# Substitutions in a minibinder against a DUF2591 domain-containing protein

The starting design was a 92-residue minibinder modelled against a DUF2591 domain-containing protein from Pseudomonadota.

Target sequence: MTDRELLERAARAAGIDAEFHPDEAYESEGMWLKGARSPDNSAYWNPLHDDGDALRLAVALRMNLVLVTFGASARCEDAPSKWADENLSATDDPYAATRRAIVRAAAAMCPTEGGEG

Starting binder sequence: SDEEAEAMEKLARQLYEAAKELVDLIKEARKNSGADSKVRLRQLKIAGEAVHHMMTNAIEKFEAEGEDTPLSKKSRRNIREAHAALGEALAQ

Computed backbone of the complex, before any changes:
Amino acid sequence: MTDRELLERAARAAGIDAEFHPDEAYESEGMWLKGARSPDNSAYWNPLHDDGDALRLAVALRMNLVLVTFGASARCEDAPSKWADENLSATDDPYAATRRAIVRAAAAMCPTEGGEG
Amino acid sequence: SDEEAEAMEKLARQLYEAAKELVDLIKEARKNSGADSKVRLRQLKIAGEAVHHMMTNAIEKFEAEGEDTPLSKKSRRNIREAHAALGEALAQ
Repeated sequence: MTDRELLERAARAAGIDAEFHPDEAYESEGMWLKGARSPDNSAYWNPLHDDGDALRLAVALRMNLVLVTFGASARCEDAPSKWADENLSATDDPYAATRRAIVRAAAAMCPTEGGEG
Repeated sequence: SDEEAEAMEKLARQLYEAAKELVDLIKEARKNSGADSKVRLRQLKIAGEAVHHMMTNAIEKFEAEGEDTPLSKKSRRNIREAHAALGEALAQ
């Protein structure tokens, strides 16, 4: 599943009215919040790259988070069998792994056309 | 690579140690009957379910790799045993 697909599904699961914008300076990509007039950071939603967006997503979906030295796991409370795991190696960024687990757990709440691959 | 093999062995050791500790903590929490013990047990079971799922993924991966897995036979056996023990502890 691509990062675009993850973000689109996570936004849908959280009820966030946004669309994906791939052409951004500084290698940014993410969900443009509909109704925003400016491409500044307040118009953007990307829980893969922004800690605040990820934390708000986890809270909105009532996630269980398990953070250990070797990984992060997330699940939505309403889907307790759907864990999203991110393993950590010595060189990995634990913040990025945690954000990715959160986004993947959110995306799992909204399996639309094609289902989970 | 030697670095990939070392990382996999480290992860397997970390999973094994976490599972053993969680098994002990869950069994100990079940011996207590207070309201605080029930909350603690629920939280331990949530943590145990996450670690158990991480171990399931690791087992599925090295079984799919077969003889090509960089994980030693001893580490594979240890993970399978700890995975089973944690699963049993969770299934109260």

The binder met the target with two helices. From helix 1, Leu11, Gln14, Leu15 and Ala18 gathered around Phe70, in a target loop. Helix 2 lay across the target's strand residues Asn64, Val66, Arg75 and Asp85 and its loop residue Trp83, and also reached Phe70 and Gly71.

All structures and binding effects here were computed, not measured, and may be mistaken. Each design was made from, and compared with, the parent, meaning the highest-ranked sequence up to that point.

## 1. A18I

Ala18, in binder helix 1, rested against the target's Phe70. The interaction made by the A18I variant was predicted to lose strength against the parent. The model could not place this design on the target with confidence, so its contacts were unknown. A branched isoleucine may have needed more room than there was beside the ring. Alanine was kept.

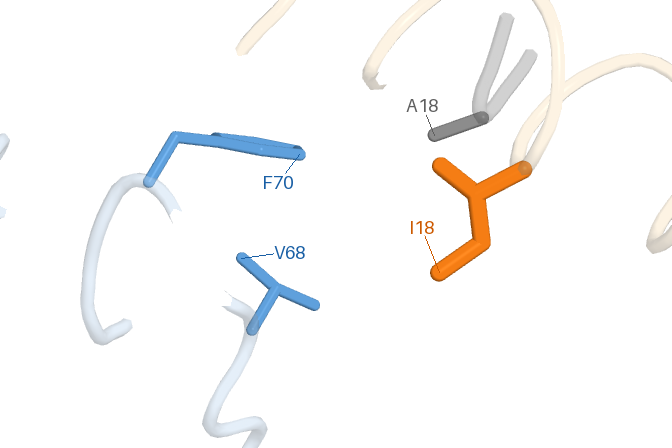
A18I near the target's Val68 and Phe70, with the old side chain in gray, the new one in orange and target residues in blue. Each close-up shows one of several predicted models, with close polar atoms joined by dashes; some don't hold up in repeat predictions, and the text doesn't count them.

## 2. A47W

Ala47, in binder helix 2, only grazed the target's Val66. In the model, A47W appeared to impair binding, and no reliable bound arrangement emerged. A light contact need not imply an empty pocket, and the large indole ring probably held the helix away from the target. The substitution was dropped.

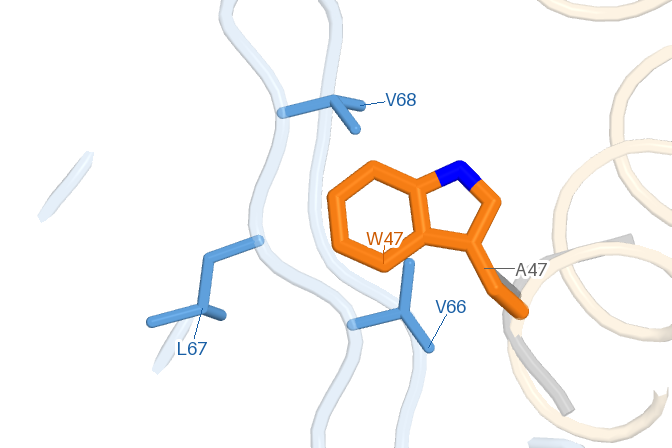
A47W with the target's Val66, Leu67 and Val68.

## 3. D2E

Asp2, at the start of binder helix 1, had no lasting contact with the target. The takeaway for D2E was that predicted binding held roughly steady. Glu2 also stayed clear of the interface and kept the same charge. A salt bridge appeared between binder Arg42 and target Glu77, with no evident link to the substitution. The parent was retained.

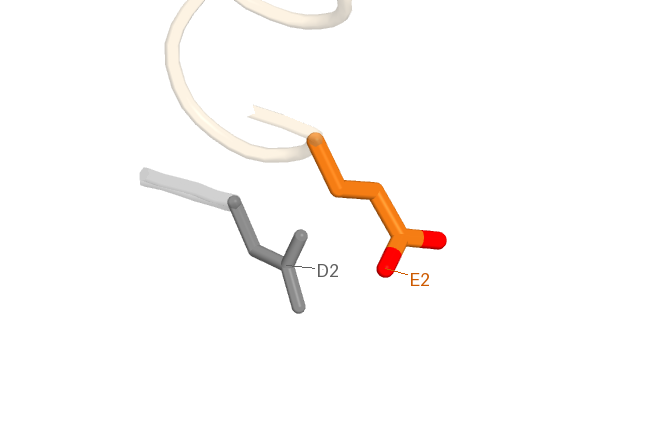
D2E, with no target residue near enough to be drawn.

## 4. H53Q

His53, in binder helix 2, lay against the target's Trp83 and Asp85 and hydrogen-bonded to the latter. For H53Q, the computed binding call was weaker than the parent, and the docking was uncertain. Glutamine can donate a hydrogen bond, but it may have lacked the flat ring and fixed geometry needed to engage both target residues together. Histidine stayed.

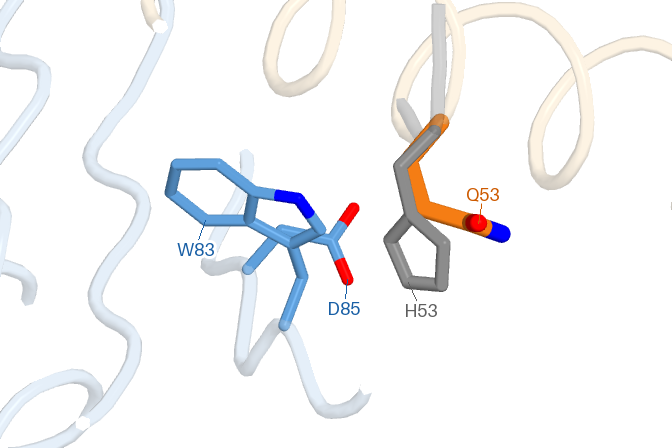
H53Q with the target's Trp83 and Asp85.

## 5. H53L

Leucine was next tried in place of binder His53, the partner of target Trp83 and Asp85. By the model's reckoning, the H53L variant was a weaker binder than the parent, again without a dependable placement. Leucine offers nonpolar surface but cannot hydrogen-bond to a carboxylate. Together with the glutamine result, this suggested that the site favored histidine's combination of ring and donor, and it was kept.

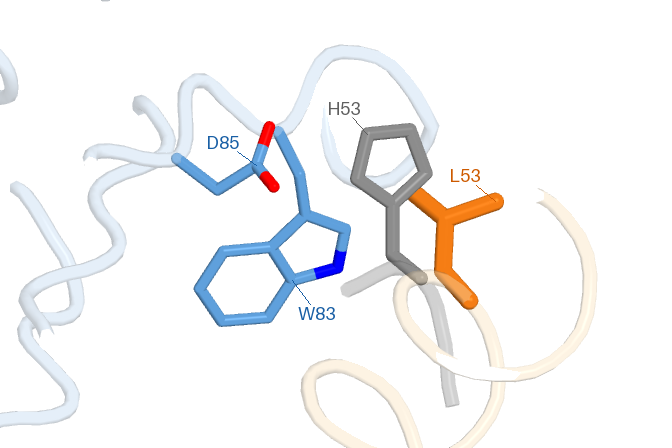
H53L with the target's Trp83 and Asp85.

## 6. L15I

Leu15, in binder helix 1, was part of the cluster around target Phe70. The L15I change left the binder's predicted affinity about where it was. Ile15 still touched Phe70, so the position seemed to accept either branching pattern in a nonpolar side chain of this size. With nothing gained, leucine remained.

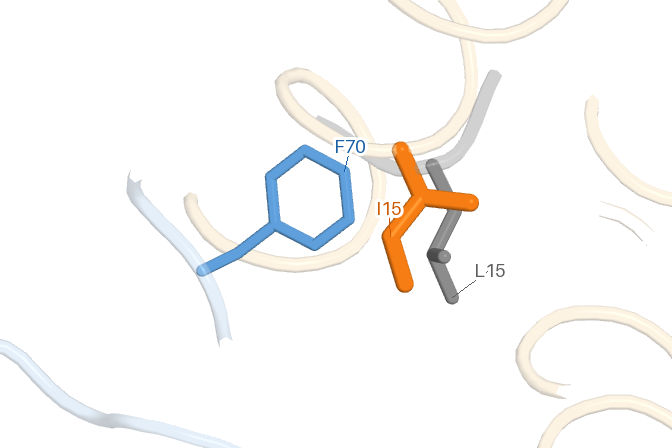
L15I beside the target's Phe70.

## 7. E49P

Glu49, in binder helix 2, formed a salt bridge with the target's Arg75 and leaned against Trp83. The modelled interaction of the E49P variant was weaker than the parent's, and no trustworthy complex was obtained. Proline removes the negative charge and also lacks the backbone NH that a helix relies on. Either loss could have mattered, and the substitution was discarded.

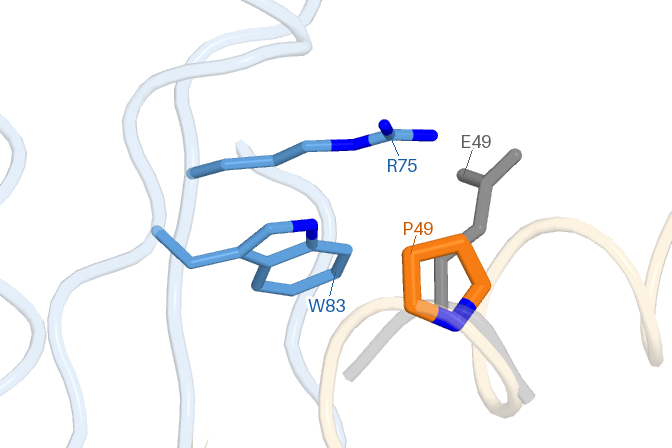
E49P with the target's Arg75 and Trp83.

## 8. E49Y

Tyrosine then replaced binder Glu49, which had paired with target Arg75 alongside Trp83. E49Y appeared to impair predicted binding, leaving the binder's position unresolved. An aromatic ring can in principle stack with arginine or tryptophan, but here it apparently could not stand in for the charge pair. Glutamate was retained.

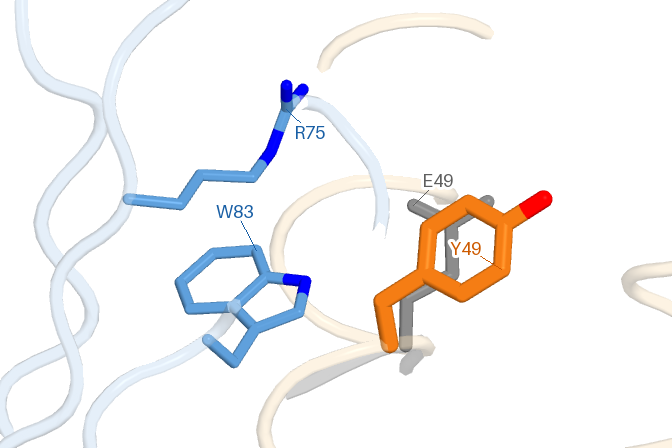
E49Y with the target's Arg75 and Trp83.

## 9. E49R

This design reversed the charge of binder Glu49, next to the target's Arg75 and Trp83. For E49R, the takeaway was that predicted binding deteriorated sharply, and no convincing binding mode was found. All three replacements had removed the salt bridge, but this one also set a positive charge opposite Arg75. Repulsion plausibly explained the larger penalty, and the parent stood.

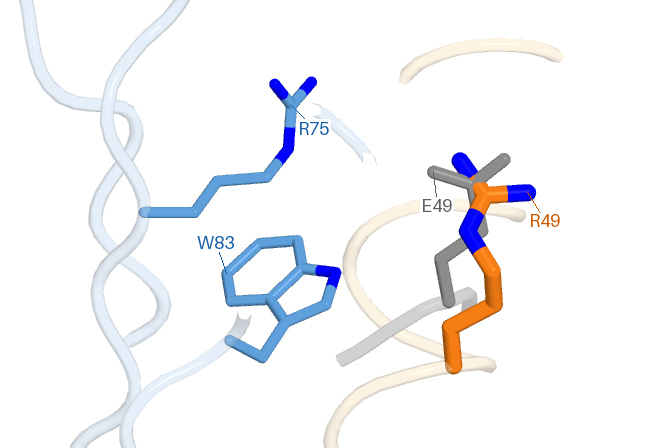
E49R with the target's Arg75 and Trp83.

## 10. I46E

Ile46, in binder helix 2, nestled against the target's Asn64 and Trp83. The computed call for I46E was weakened binding relative to the parent, with no well-defined fit to the target. Glutamate probably gave up nonpolar contact with the indole while bringing in a charge that is costly to shield from water. Isoleucine was kept.

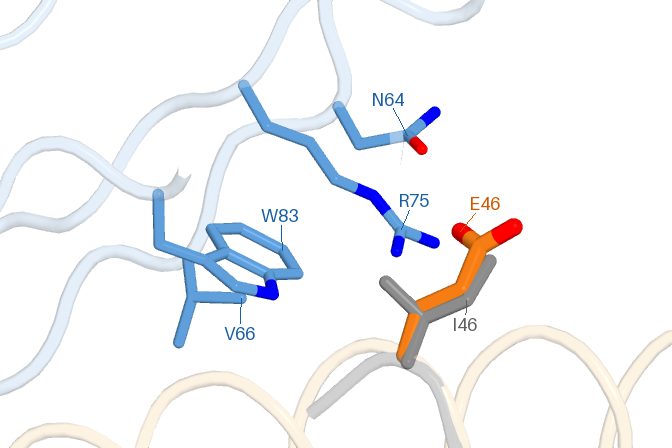
I46E with the target's Asn64, Val66, Arg75 and Trp83.

## 11. Q14I

Gln14, in binder helix 1, lay alongside target Phe70. The model rated the Q14I variant a weaker binder than the parent and could not settle on how it bound. No contacts were available to explain this, though isoleucine, branched near the backbone, may have fitted less well than flexible glutamine. Added hydrophobicity beside an aromatic ring was evidently not enough, and the substitution was dropped.

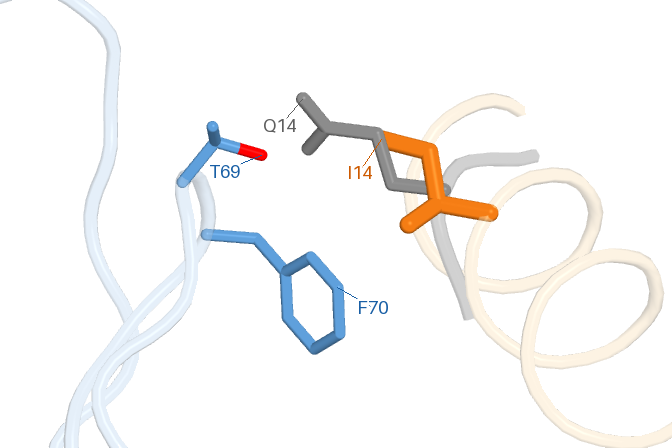
Q14I with the target's Thr69 and Phe70.

## 12. M54R

Met54, in binder helix 2, touched the target's Phe70 and Gly71. The M54R change increased the binder's predicted affinity. Arg54 lay against target Phe70 and Asp85, and hydrogen-bonded to the backbone of Ala72 and Glu86 as well as to Ser73 and Asn87. Its long chain and donor-rich guanidinium group seemed well suited to these polar strand residues, which methionine could not engage in the same way. Binder Asn57 lost its hydrogen bond to target Asp85, but the trade was favorable overall, and this design became the parent.

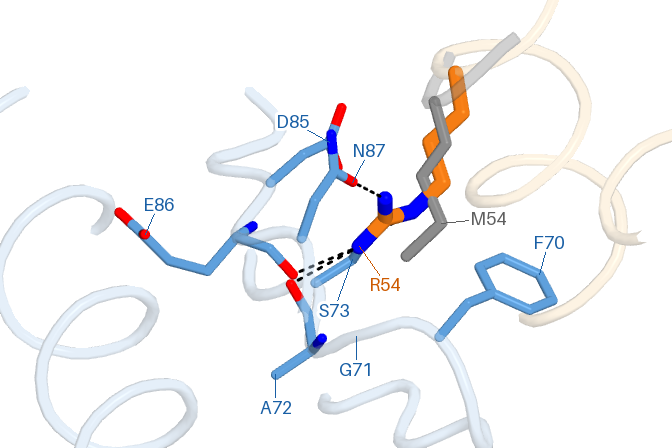
M54R among the target's Phe70, Ala72, Ser73, Asp85, Glu86 and Asn87.

## 13. L11Y

Leu11, in binder helix 1, sat against target Phe70. The interaction made by the L11Y variant was predicted to gain strength over the parent. Tyr11 kept that contact and extended to the target's Asn87. The longer aromatic side chain probably helped by covering more of the surface between loop and strand. L11Y was carried forward with M54R.

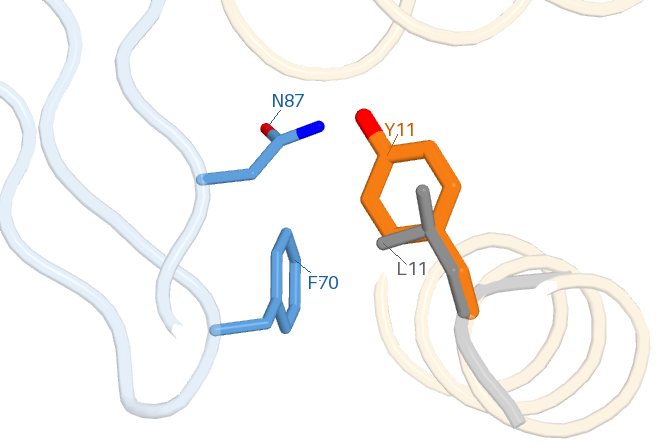
L11Y with the target's Phe70 and Asn87.

## 14. V51I

Val51, in binder helix 2, made no consistent contact with the target. V51I appeared to improve binding in the model. Ile51 reached target Phe70, joining the helix 1 residues around the ring. One extra methylene group likely closed a small gap without changing the character of the side chain. The parent now carried M54R+L11Y+V51I.

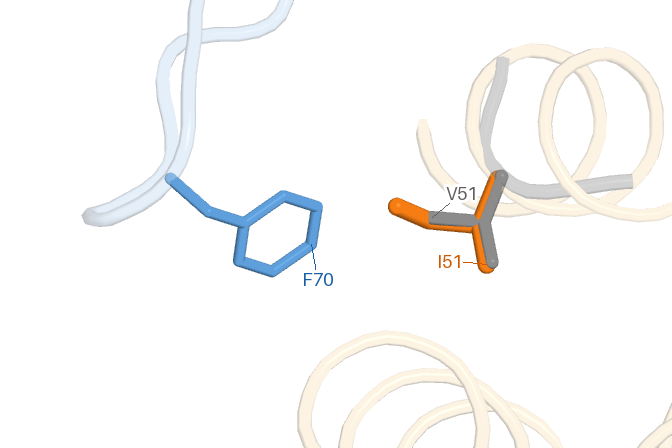
V51I beside the target's Phe70.

## 15. N57A

Asn57, in binder helix 2, had only brushed target Asp85 since Arg54 was introduced. The takeaway for N57A was that computed binding stayed about level. Ala57 made no persistent target contact, which suggested that the asparagine contributed little once its hydrogen bond had gone. The substitution was not adopted.

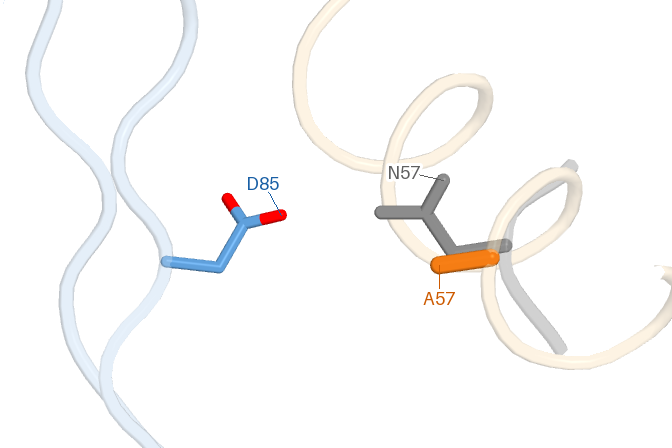
N57A near the target's Asp85.

## 16. D24V

Asp24, in binder helix 1, lay outside the interface. For D24V, the predicted binding call was essentially unchanged from the parent. Val24 did not engage the target either, so exchanging a charge for a nonpolar group probably had little to act on. Aspartate remained.

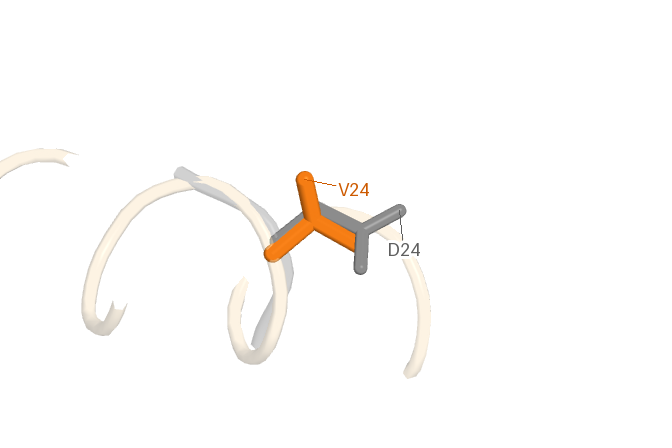
D24V, with no target residue close enough to be shown.

## 17. R54M

This substitution returned binder position 54 to methionine. In the parent, Arg54 hydrogen-bonded to the target's Ser73, Asn87 and the backbone of Ala72 and Glu86, and by now also formed a salt bridge with Asp85. By the model's reckoning, the R54M variant was a much weaker binder than the parent.

Met54 touched target Phe70, Gly71 and Asp85 but made none of those polar bonds. Binder His53 gained packing against target Asp85 and binder Asn57 recovered its hydrogen bond there, without making up the loss. The reversal supported the inference that arginine's polar network was central, even with Tyr11 and Ile51 present. Arg54 stayed.

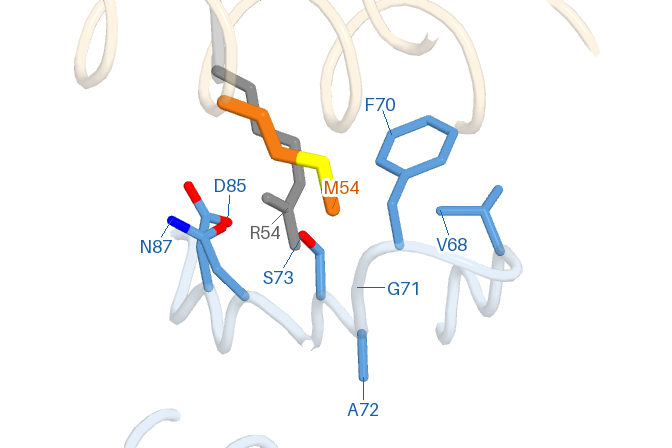
R54M among the target's Phe70, Gly71, Ala72, Ser73, Asp85 and Asn87.

## 18. A50Y

Ala50, in binder helix 2, fitted against the target's Val66 and Trp83. The A50Y change greatly decreased the binder's predicted affinity. Tyr50 kept both contacts and added target Ser73. Binder Glu49 gained packing against target Arg75, while binder His53 and Asn57 gained packing and a hydrogen bond, respectively, with target Asp85.

However, binder Gln14, Leu15 and Ile51 all lost contact with target Phe70. The bulky ring probably acted as a wedge, so that local gains came at the expense of the cluster around the loop. Alanine was kept.

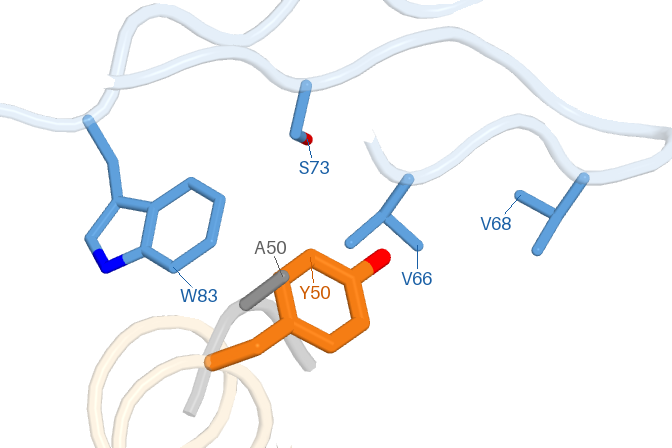
A50Y with the target's Val66, Val68, Ser73 and Trp83.

## The final design

The best design overall was M54R+L11Y+V51I, from design 14. It was predicted to bind far better than the starting design, and its interface was modelled with confidence. It also showed the salt bridge from binder Arg42 to target Glu77, which therefore did not require D2E.

Final binder sequence: SDEEAEAMEKYARQLYEAAKELVDLIKEARKNSGADSKVRLRQLKIAGEAIHHRMTNAIEKFEAEGEDTPLSKKSRRNIREAHAALGEALAQ

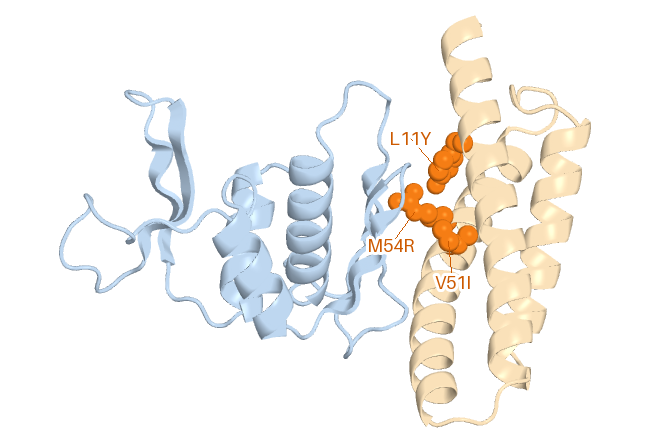
The final complex, with the target in pale blue, the binder in pale orange and the side chains that differ from the start as orange spheres.

## What this target wants from a binder

The predictions favored a close-fitting shell around the target's Phe70. On the binder, this meant tyrosine at 11, which also reached target Asn87, glutamine at 14, leucine or isoleucine at 15, alanine at 18 and isoleucine at 51.

Along the target's strands, they favored matched polar groups. Binder position 54 called for arginine, to engage target Asp85, Ser73, Asn87 and the nearby backbone. Binder Glu49 supplied the negative charge opposite target Arg75, and binder His53 offered both a ring for target Trp83 and a hydrogen bond to Asp85. Near the target's Asn64, Val66 and Trp83, the preference was for nonpolar isoleucine at binder position 46 and small alanines at 47 and 50.

The changes to avoid, according to the predictions, were large aromatics at binder positions 47 and 50, isoleucine at 14 or 18, a negative charge at 46, and the loss of Glu49, His53 or Arg54. The heaviest computed penalties came from reversing the charge at 49, crowding position 50 and removing the arginine at 54. The substitutions tried at binder positions 2, 24 and 57, which had little or no contact with the target, made little predicted difference.